# Substitutions in an antibody Fv against the BRD9 bromodomain

Target, the bromodomain of human bromodomain-containing protein 9 (BRD9): NESTPIQQLLEHFLRQLQRKDPHGFFAFPVTDAIAPGYSMIIKHPMDFGTMKDKIVANEYKSVTEFKADFKLMCDNAMTYNRPDTVYYKLAKKILHAGFKMMSKQ

Starting Fv, with heavy (HC) and light (LC) chains each numbered sequentially: VH: QVQLVQSGAEVKKPGSSVKVSCKASGGNFNKLLISWVRQAPGQGLEYLGWILPIYDGAKYNEKFKGRVTITADKSTSTAYMELSSLRSEDTAVYYCARRVIGDYGKGPLDYWGQGTMVTVSS VL: DVVMTQSPLSLPVTLGQPASISCRSSQSLDDDDVFNSLYWFQQRPGQSPRRLIYKISERDSGVPDRFSGSGSGTDFTLKISRVEAEDVGVYYCMQDELFPFTFGQGTKLEIK

Co-folded model of the target and the binder:
């Protein structure tokens, strides 16, 4: 019901990260219906929506665990998508910018 | 080829709600991101938010969070924007506009609906 | 939110002369090709906005070559090499680097 200090910090981080995805490329879980063969290639999917749910459920015990999920999301996009795609390029860009942003806290 | 046709002008009282429709034709609705932008008389453009119909998922400008709801009906290829608790400063032309979803594109707002005038007066 | 600041807000121009509109962002917009970052729109009187320029300098289909965009970082410019009567209207810059998308205040171009 009430958010803890770590939940508040992670929600702040998530809001800032999602601003870097203004078109919502990573907002929702990827399904095989949307990306053919996705579940055969990506064994551990992640997206901003799932990360939000985990914050609300108090599943992150540390900022490190949150950062690991953010990296997983970006790595998945760079694994599934070819390097010349917007998805790959955005994932690479926000991974770097996101870690830099979170390290200043 | 894709057209965005909006519902007609509305006159509303303060405190009420308005729901504006935006019907997309001539394309694949599930490949669109539909944005909503408003313009008060004589003023600039203000972004409200977007919807991805394929996910039935929307994102809102925090300025309007709690008052704006954006939805889509895939069966009719129509997006909706509802603004509640109307005030006189909500008087504006409301536009829908699109982005085609894909790896390579020219960006958002490449095609705009004709606009819907919403007047809020007592 | 990223604040987009245009100048001038009112731009009277003699037919056939050049016009220049400035747009400054409150934070640097990306200079790689991932997003189209910076856009210019034209709104003729009584009409919906029309996108003119995407990706800072790329003209949309059907936009005359007298329109050009340039800039990087926080400073961007829309130029009209020779203003024609049909160019009357309000011009807006917009960024999509960060959500929400934000527009400049607009520059009203008029023939004097």
């Amino acid at each position: 019901n009430e958010s803890t200090p770590i939940q508040q910090l992670l929600e702040h981080f998530l809001r800032q990260l999602q601003r870097k995805d203004p078109h919502g490329f990573f907002a929702f879980p990827v399904t095989d219906a949307i990306a053919p063969g996705y579940s055969m290639i990506i064994k551990h999917p992640m997206d901003f929506g799932t990360m939000k749910d985990k914050i609300v459920a108090n599943e992150y015990k540390s900022v490190t665990e949150f950062k690991a999920d953010f990296k997983l999301m970006c790595d998945n996009a760079m694994t599934y998508n070819r390097p010349d795609t917007v998805y790959y390029k955005l994932a690479k860009k926000i991974l770097h910018a996101g870690f830099k942003m979170m390290s200043k806290q | 080829q894709v057209q965005l046709v909006q519902s007609g002008a509305e006159v509303k009282k303060p405190g009420s709600s308005v729901k504006v429709s935006c019907k997309a034709s001539g394309g694949n609705f599930n490949k669109l991101l539909i944005s909503w932008v408003r313009q008060a008389p004589g003023q600039g453009l203000e972004y409200l938010g977007w919807i991805l119909p394929i996910y039935d998922g929307a994102k809102y400008n925090e300025k309007f969070k709690g008052r704006v709801t954006i939805t889509a009906d895939k069966s009719t290829s129509t997006a909706y924007m509802e603004l509640s608790s109307l005030r006189s400063e909500d008087t504006a032309v409301y536009y829908c506009a699109r982005r085609v979803i894909g790896d390579y594109g020219k960006g958002p707002l490449d095609y705009w609906g004709q606009g819907t005038m919403v007047t809020v007066s007592s | 939110d990223v604040v987009m600041t245009q100048s001038p807000l009112s731009l009277p121009v003699t037919l056939g002369q050049p016009a220049s509109i400035s747009c400054r962002s409150s934070q640097s917009l990306d200079d790689d090709d991932v997003f189209n970052s910076l856009y210019w729109f034209q709104q003729r009187p009584g009409q919906s906005p029309r996108r003119l320029i995407y990706k800072i300098s790329e003209r949309d289909s059907g936009v005359p070559d007298r329109f050009s965009g340039s800039g990087s970082g926080t400073d961007f410019t829309l130029k009209i090499s020779r203003v024609e009567a049909e160019d009357v209207g309000v011009y807006y810059c917009m960024q999509d680097e960060l959500f929400p998308f934000t527009f400049g205040q607009g520059t009203k171009l008029e023939i004097k």

All structures and binding effects described here were predicted by computation, and none was measured.

## The CDR3 loops at target R19 and H23

LC F99G, in CDR-L3, left predicted binding essentially unchanged. Removing the ring ended its packing against target R19 and P22, but the backbone hydrogen bonds to R19 survived, suggesting that the main chain mattered most here. The starting design remained the parent sequence.

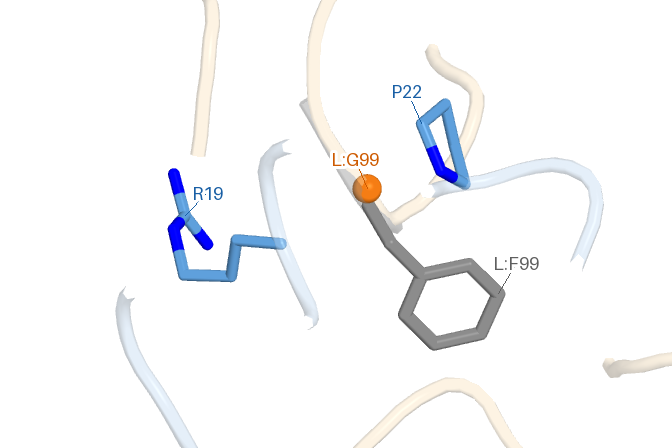
LC F99G beside target R19 and P22, with the old side chain in gray, the new one in orange and target residues in blue. Throughout, dashed lines are the polar contacts of just the one model drawn; the text counts only contacts that most of the models share.

Predicted affinity fell with HC R99L + P108A in CDR-H3, and the pair was dropped. Both original residues lay against target H23. Leucine kept that contact, whereas alanine hardly reached the histidine. Lost proline packing or a looser loop may have contributed, but the substitutions were not tested separately.

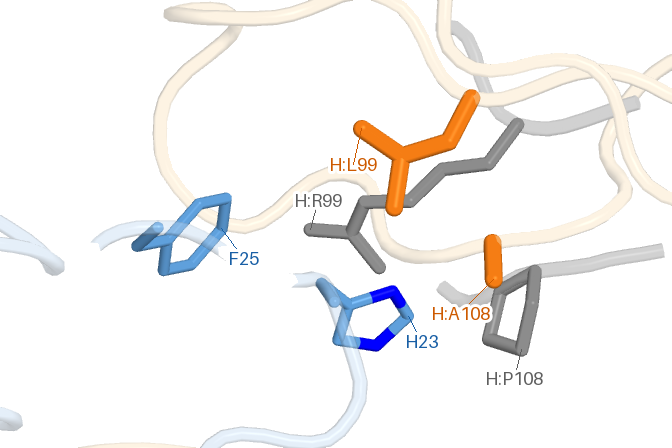
HC R99L + P108A with target H23 and F25.

## The loops surrounding target H23 and F28

HC A58Y + LC V34Y was strongly disfavored by the calculation and was discarded. In the parent sequence, HC A58 in CDR-H2 grazed target F28, and LC V34 in CDR-L1 rested against target K89 and L90. The variant could not be placed reliably on the target. Either tyrosine may have been too bulky for its site.

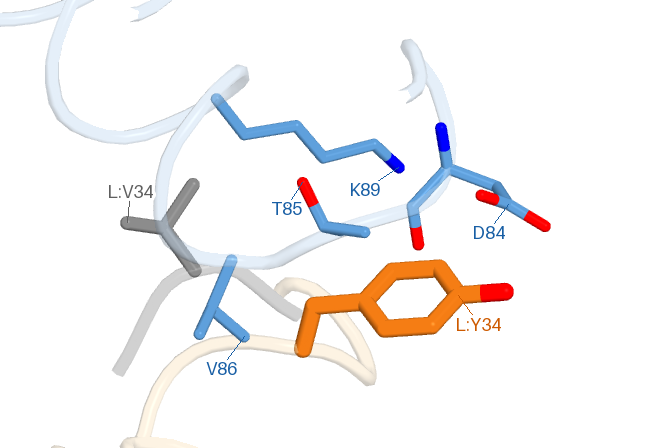
LC V34Y near target D84, T85, V86 and K89, with the old binder superimposed on the new pose.

HC L33Q + LC F35Y, in the CDR1 loops, made no appreciable difference to predicted affinity. Glutamine replaced leucine's packing with hydrogen bonds to the backbone and side chain of target H23. Tyrosine bonded to the target K20 backbone but gave up phenylalanine's contacts with H23 and F25. HC W50 and L52 also lost contact with target F28, so gains and losses may have cancelled. The parent sequence was retained.

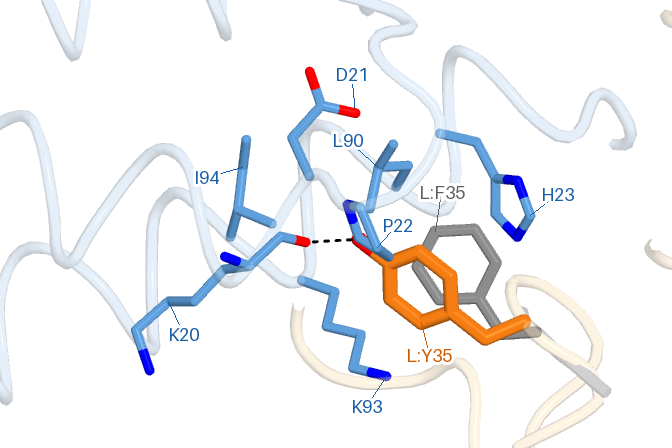
LC F35Y among target K20, P22, H23, L90 and K93.

With HC D103L + P108S in CDR-H3, predicted binding was sharply reduced. HC D103 had made no persistent target contact, while HC P108 had leaned on target H23. No dependable pose emerged to explain the loss, although an altered loop shape was plausible. Neither substitution was kept.

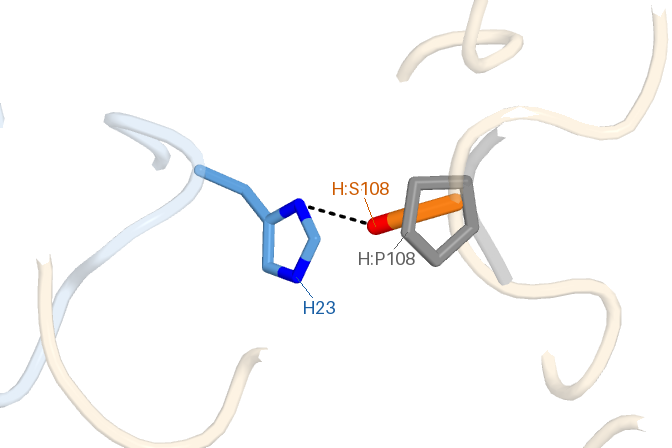
HC P108S next to target H23.

LC D96H alone was predicted to destabilize the complex greatly and was rejected. This CDR-L3 aspartate had packed against target H23 and hydrogen-bonded to it, and the variant had no trustworthy bound arrangement. A compact carboxylate suits an imidazole hydrogen-bond donor, and a bulkier, mostly neutral histidine probably could not reproduce that pairing.

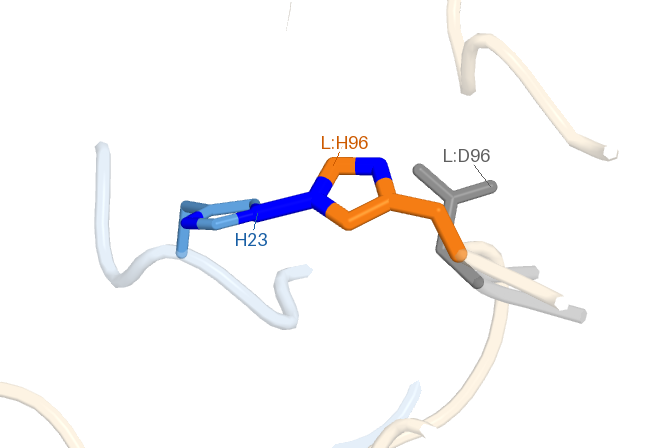
LC D96H next to target H23.

Predicted affinity rose with LC F35Y + F101L, which became the new parent sequence. Tyrosine again bonded to the target K20 backbone, keeping contact with P22 and L90 while leaving H23 and F25. In CDR-L3, leucine still touched target H23 but no longer P22. The smaller residue may have eased crowding, though this comparison could not divide the credit.

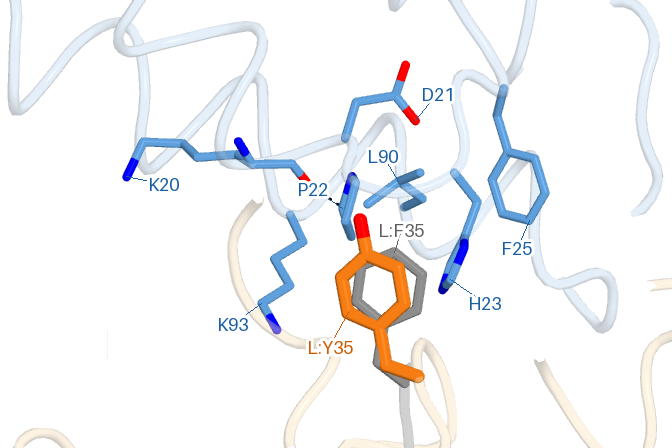
LC F35Y with target K20, P22, H23, F25 and L90.

On this background, HC L33Q improved predicted binding by a large margin and was carried forward. Simple packing against target H23 gave way to hydrogen bonds with its backbone and side chain, and LC D30 gained packing against target K93. An amide can both donate and accept, which probably suited the polar groups around the histidine. This sequence differed from the earlier neutral HC L33Q + LC F35Y variant only by LC F101L, suggesting that the benefit depended on that leucine.

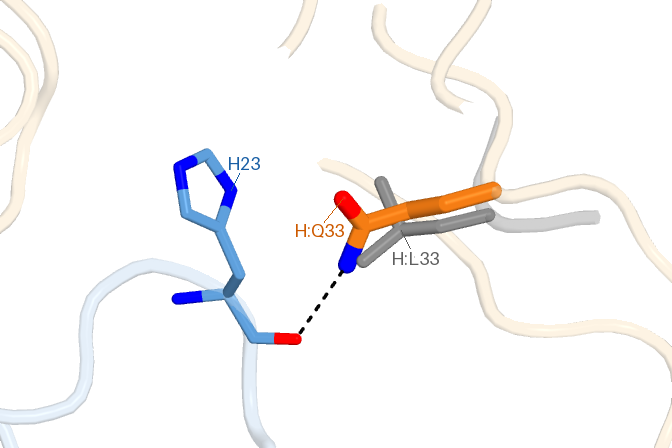
HC L33Q beside target H23.

## CDR-L2 and the middle of CDR-H3

LC E58K scored about level with the parent sequence in the calculation and was not adopted. Neither residue at this CDR-L2 position engaged the target steadily, which probably made the charge reversal unimportant. New contacts from HC D103 to target T85, V86 and Y87 brought no evident benefit.

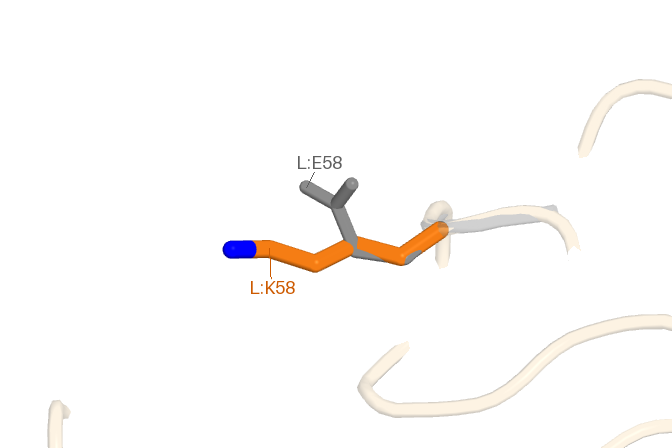
LC E58K, with no target residue near enough to draw.

HC G105F was predicted to stabilize the complex and entered the parent sequence. Where glycine had made no lasting contact, phenylalanine reached from CDR-H3 to target H23, F25 and V86. Nearby, HC D103 formed a main-chain hydrogen bond with target V86, and HC Y104 bonded to target D84. The ring probably covered an unused, largely nonpolar patch and helped settle the loop.

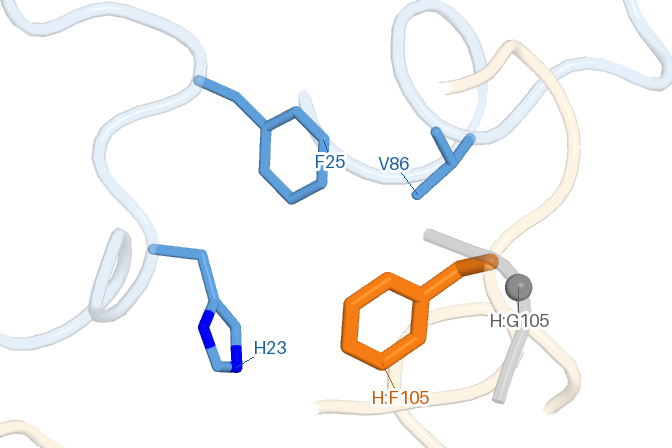
HC G105F with target H23, F25 and V86.

## Aromatic residues around target P22

LC Y35I + F99E was neither favored nor disfavored by the calculation, so the parent sequence stood. Isoleucine kept tyrosine's contact with target L90 but lost P22. Glutamate preserved the backbone hydrogen bonds to target R19 and lay against R19 and P22. As with glycine earlier, LC position 99 appeared to tolerate a very different side chain.

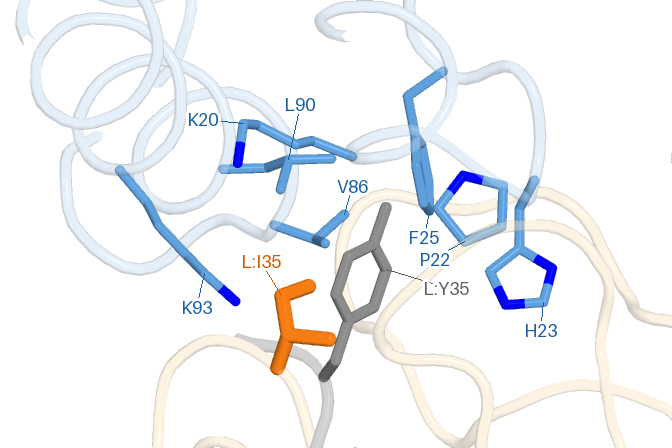
LC Y35I among target P22, H23, F25, V86 and L90.

Predicted affinity fell steeply with HC W50H in CDR-H2. Tryptophan had hydrogen-bonded to the target P22 backbone while spanning H23, G24 and F28, and histidine retained only the H23 contact. The smaller ring apparently could not match the indole's combination of broad surface and a well-placed donor. New polar contacts elsewhere, including a salt bridge from HC E62 to target R15, did not compensate, and tryptophan stayed.

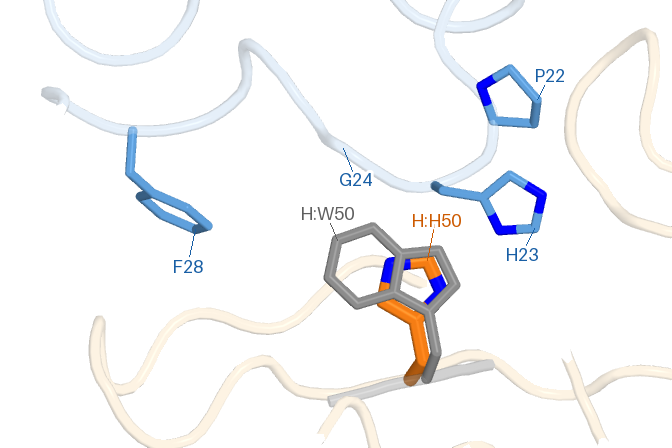
HC W50H with target P22, H23, G24 and F28.

## CDR3 side chains along target R19 to F25

After HC I101M + LC L98Q, predicted binding was about the same. The CDR-H3 isoleucine had only brushed target Y87, and methionine found no steady partner. In CDR-L3, glutamine exchanged leucine's packing against target R19 and K20 for a hydrogen bond to R19, possibly an even trade. Salt bridges appeared elsewhere without a net gain, and the pair was not kept.

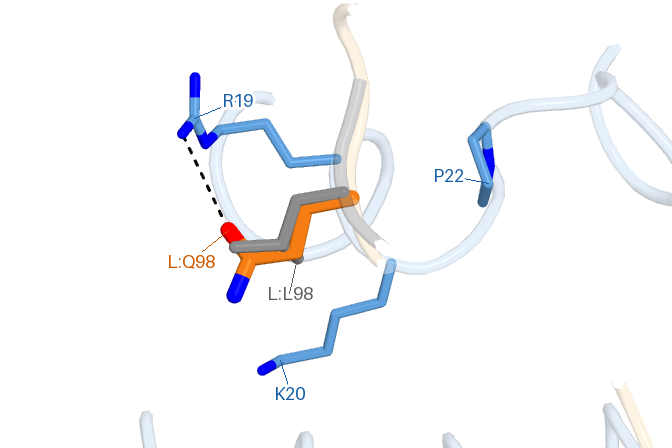
LC L98Q near target R19, K20 and P22.

HC R99N had little effect on predicted affinity and was set aside. Arginine had touched target H23 and F25, whereas asparagine made no consistent contact. New packing of HC Q33 against target H23 and HC I101 against target F25 may have made up the difference. The arginine thus seemed dispensable, at least in this background.

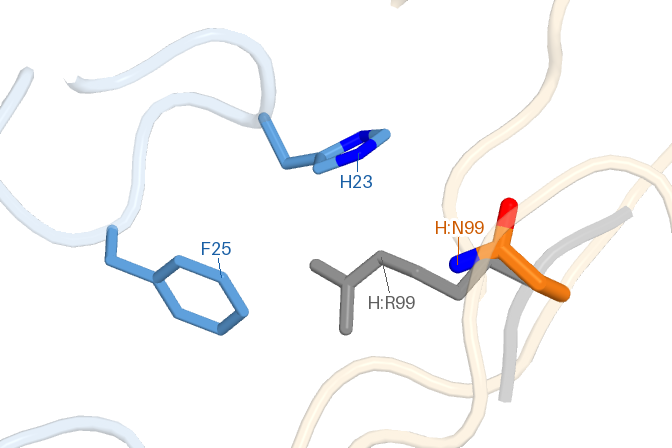
HC R99N with target H23 and F25.

The calculation disfavored LC L98W, so leucine was retained. Tryptophan met the same target residues, R19 and K20, but the salt bridge from LC E97 to target K93 disappeared, as did packing between LC V34 and target L90. The larger ring may have shifted neighboring contacts without adding a useful one of its own.

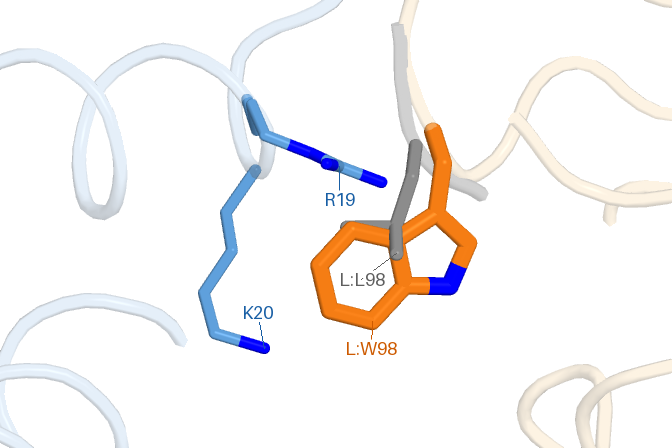
LC L98W beside target R19 and K20.

## The nonpolar patches at target F28 and F25

HC Y55F + P108A scored slightly above the parent sequence in predicted binding and replaced it. In CDR-H2, phenylalanine packed against target F28 and I34 just as tyrosine had, so this nonpolar patch seemed not to need the hydroxyl. Alanine largely withdrew from target H23, while HC Y104 gained contact with target T85 and LC Y35 with target V86. The small gain could not be assigned to either substitution, and HC P108A had earlier been part of a disfavored pair.

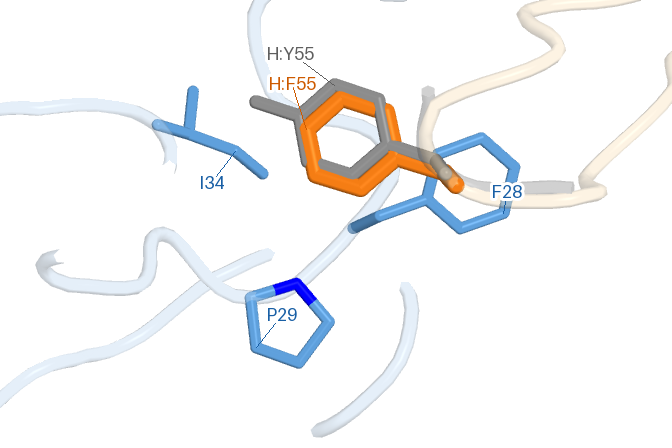
HC Y55F with target F28, P29 and I34.

HC F105Y + LC D33I slightly reduced predicted binding and was not carried forward. Tyrosine kept the packing against target H23, F25 and V86 and added a hydrogen bond to H23, but HC Y104 lost its bond to target D84. In CDR-L1, isoleucine only skimmed target K89, as aspartate had. Burying a hydroxyl or removing a negative charge near target lysines could each have carried a small cost.

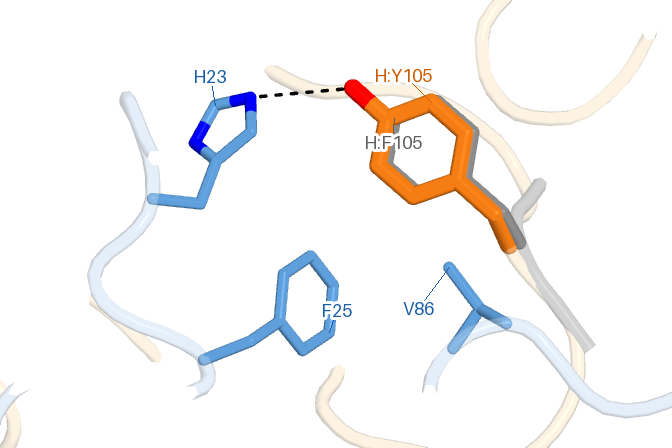
HC F105Y with target H23, F25 and V86.

## The interface as a whole

The best design combined HC L33Q + Y55F + G105F + P108A with LC F35Y + F101L. Its complex was modelled with confidence, and its predicted binding was far better than that of the starting Fv.

Final sequence: VH: QVQLVQSGAEVKKPGSSVKVSCKASGGNFNKLQISWVRQAPGQGLEYLGWILPIFDGAKYNEKFKGRVTITADKSTSTAYMELSSLRSEDTAVYYCARRVIGDYFKGALDYWGQGTMVTVSS VL: DVVMTQSPLSLPVTLGQPASISCRSSQSLDDDDVYNSLYWFQQRPGQSPRRLIYKISERDSGVPDRFSGSGSGTDFTLKISRVEAEDVGVYYCMQDELFPLTFGQGTKLEIK

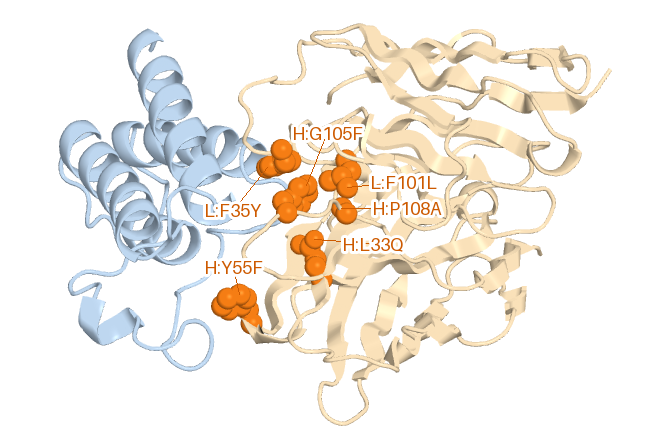
The final complex, with the target in pale blue, the binder in pale orange and side chains that differ from the start as orange spheres.

The predictions favored a binder that surrounded target H23 with polar partners: an amide at HC 33 and a carboxylate at LC 96. Around them, they favored tryptophan at HC 50 to span target P22, H23, G24 and F28, and phenylalanine at HC 105 to cover target F25 and V86. Leucine at LC 101 was preferred to phenylalanine when accompanied by HC Q33 and LC Y35.

Farther out, the favored design kept nonpolar residues at HC 52, 54 and 55 against the target F28 and I34 patch, and acidic residues at LC 30, 32 and 97 around target K93, although most of these were never varied. LC 99 held target R19 through its backbone and tolerated different side chains.

The calculations argued against histidine at HC 50 or LC 96 and tryptophan at LC 98. They also strongly disfavored paired tyrosines at HC 58 and LC 34, and HC D103L + P108S. Extra hydrogen bonds or salt bridges did not reliably raise predicted affinity, particularly when established contacts were lost in exchange.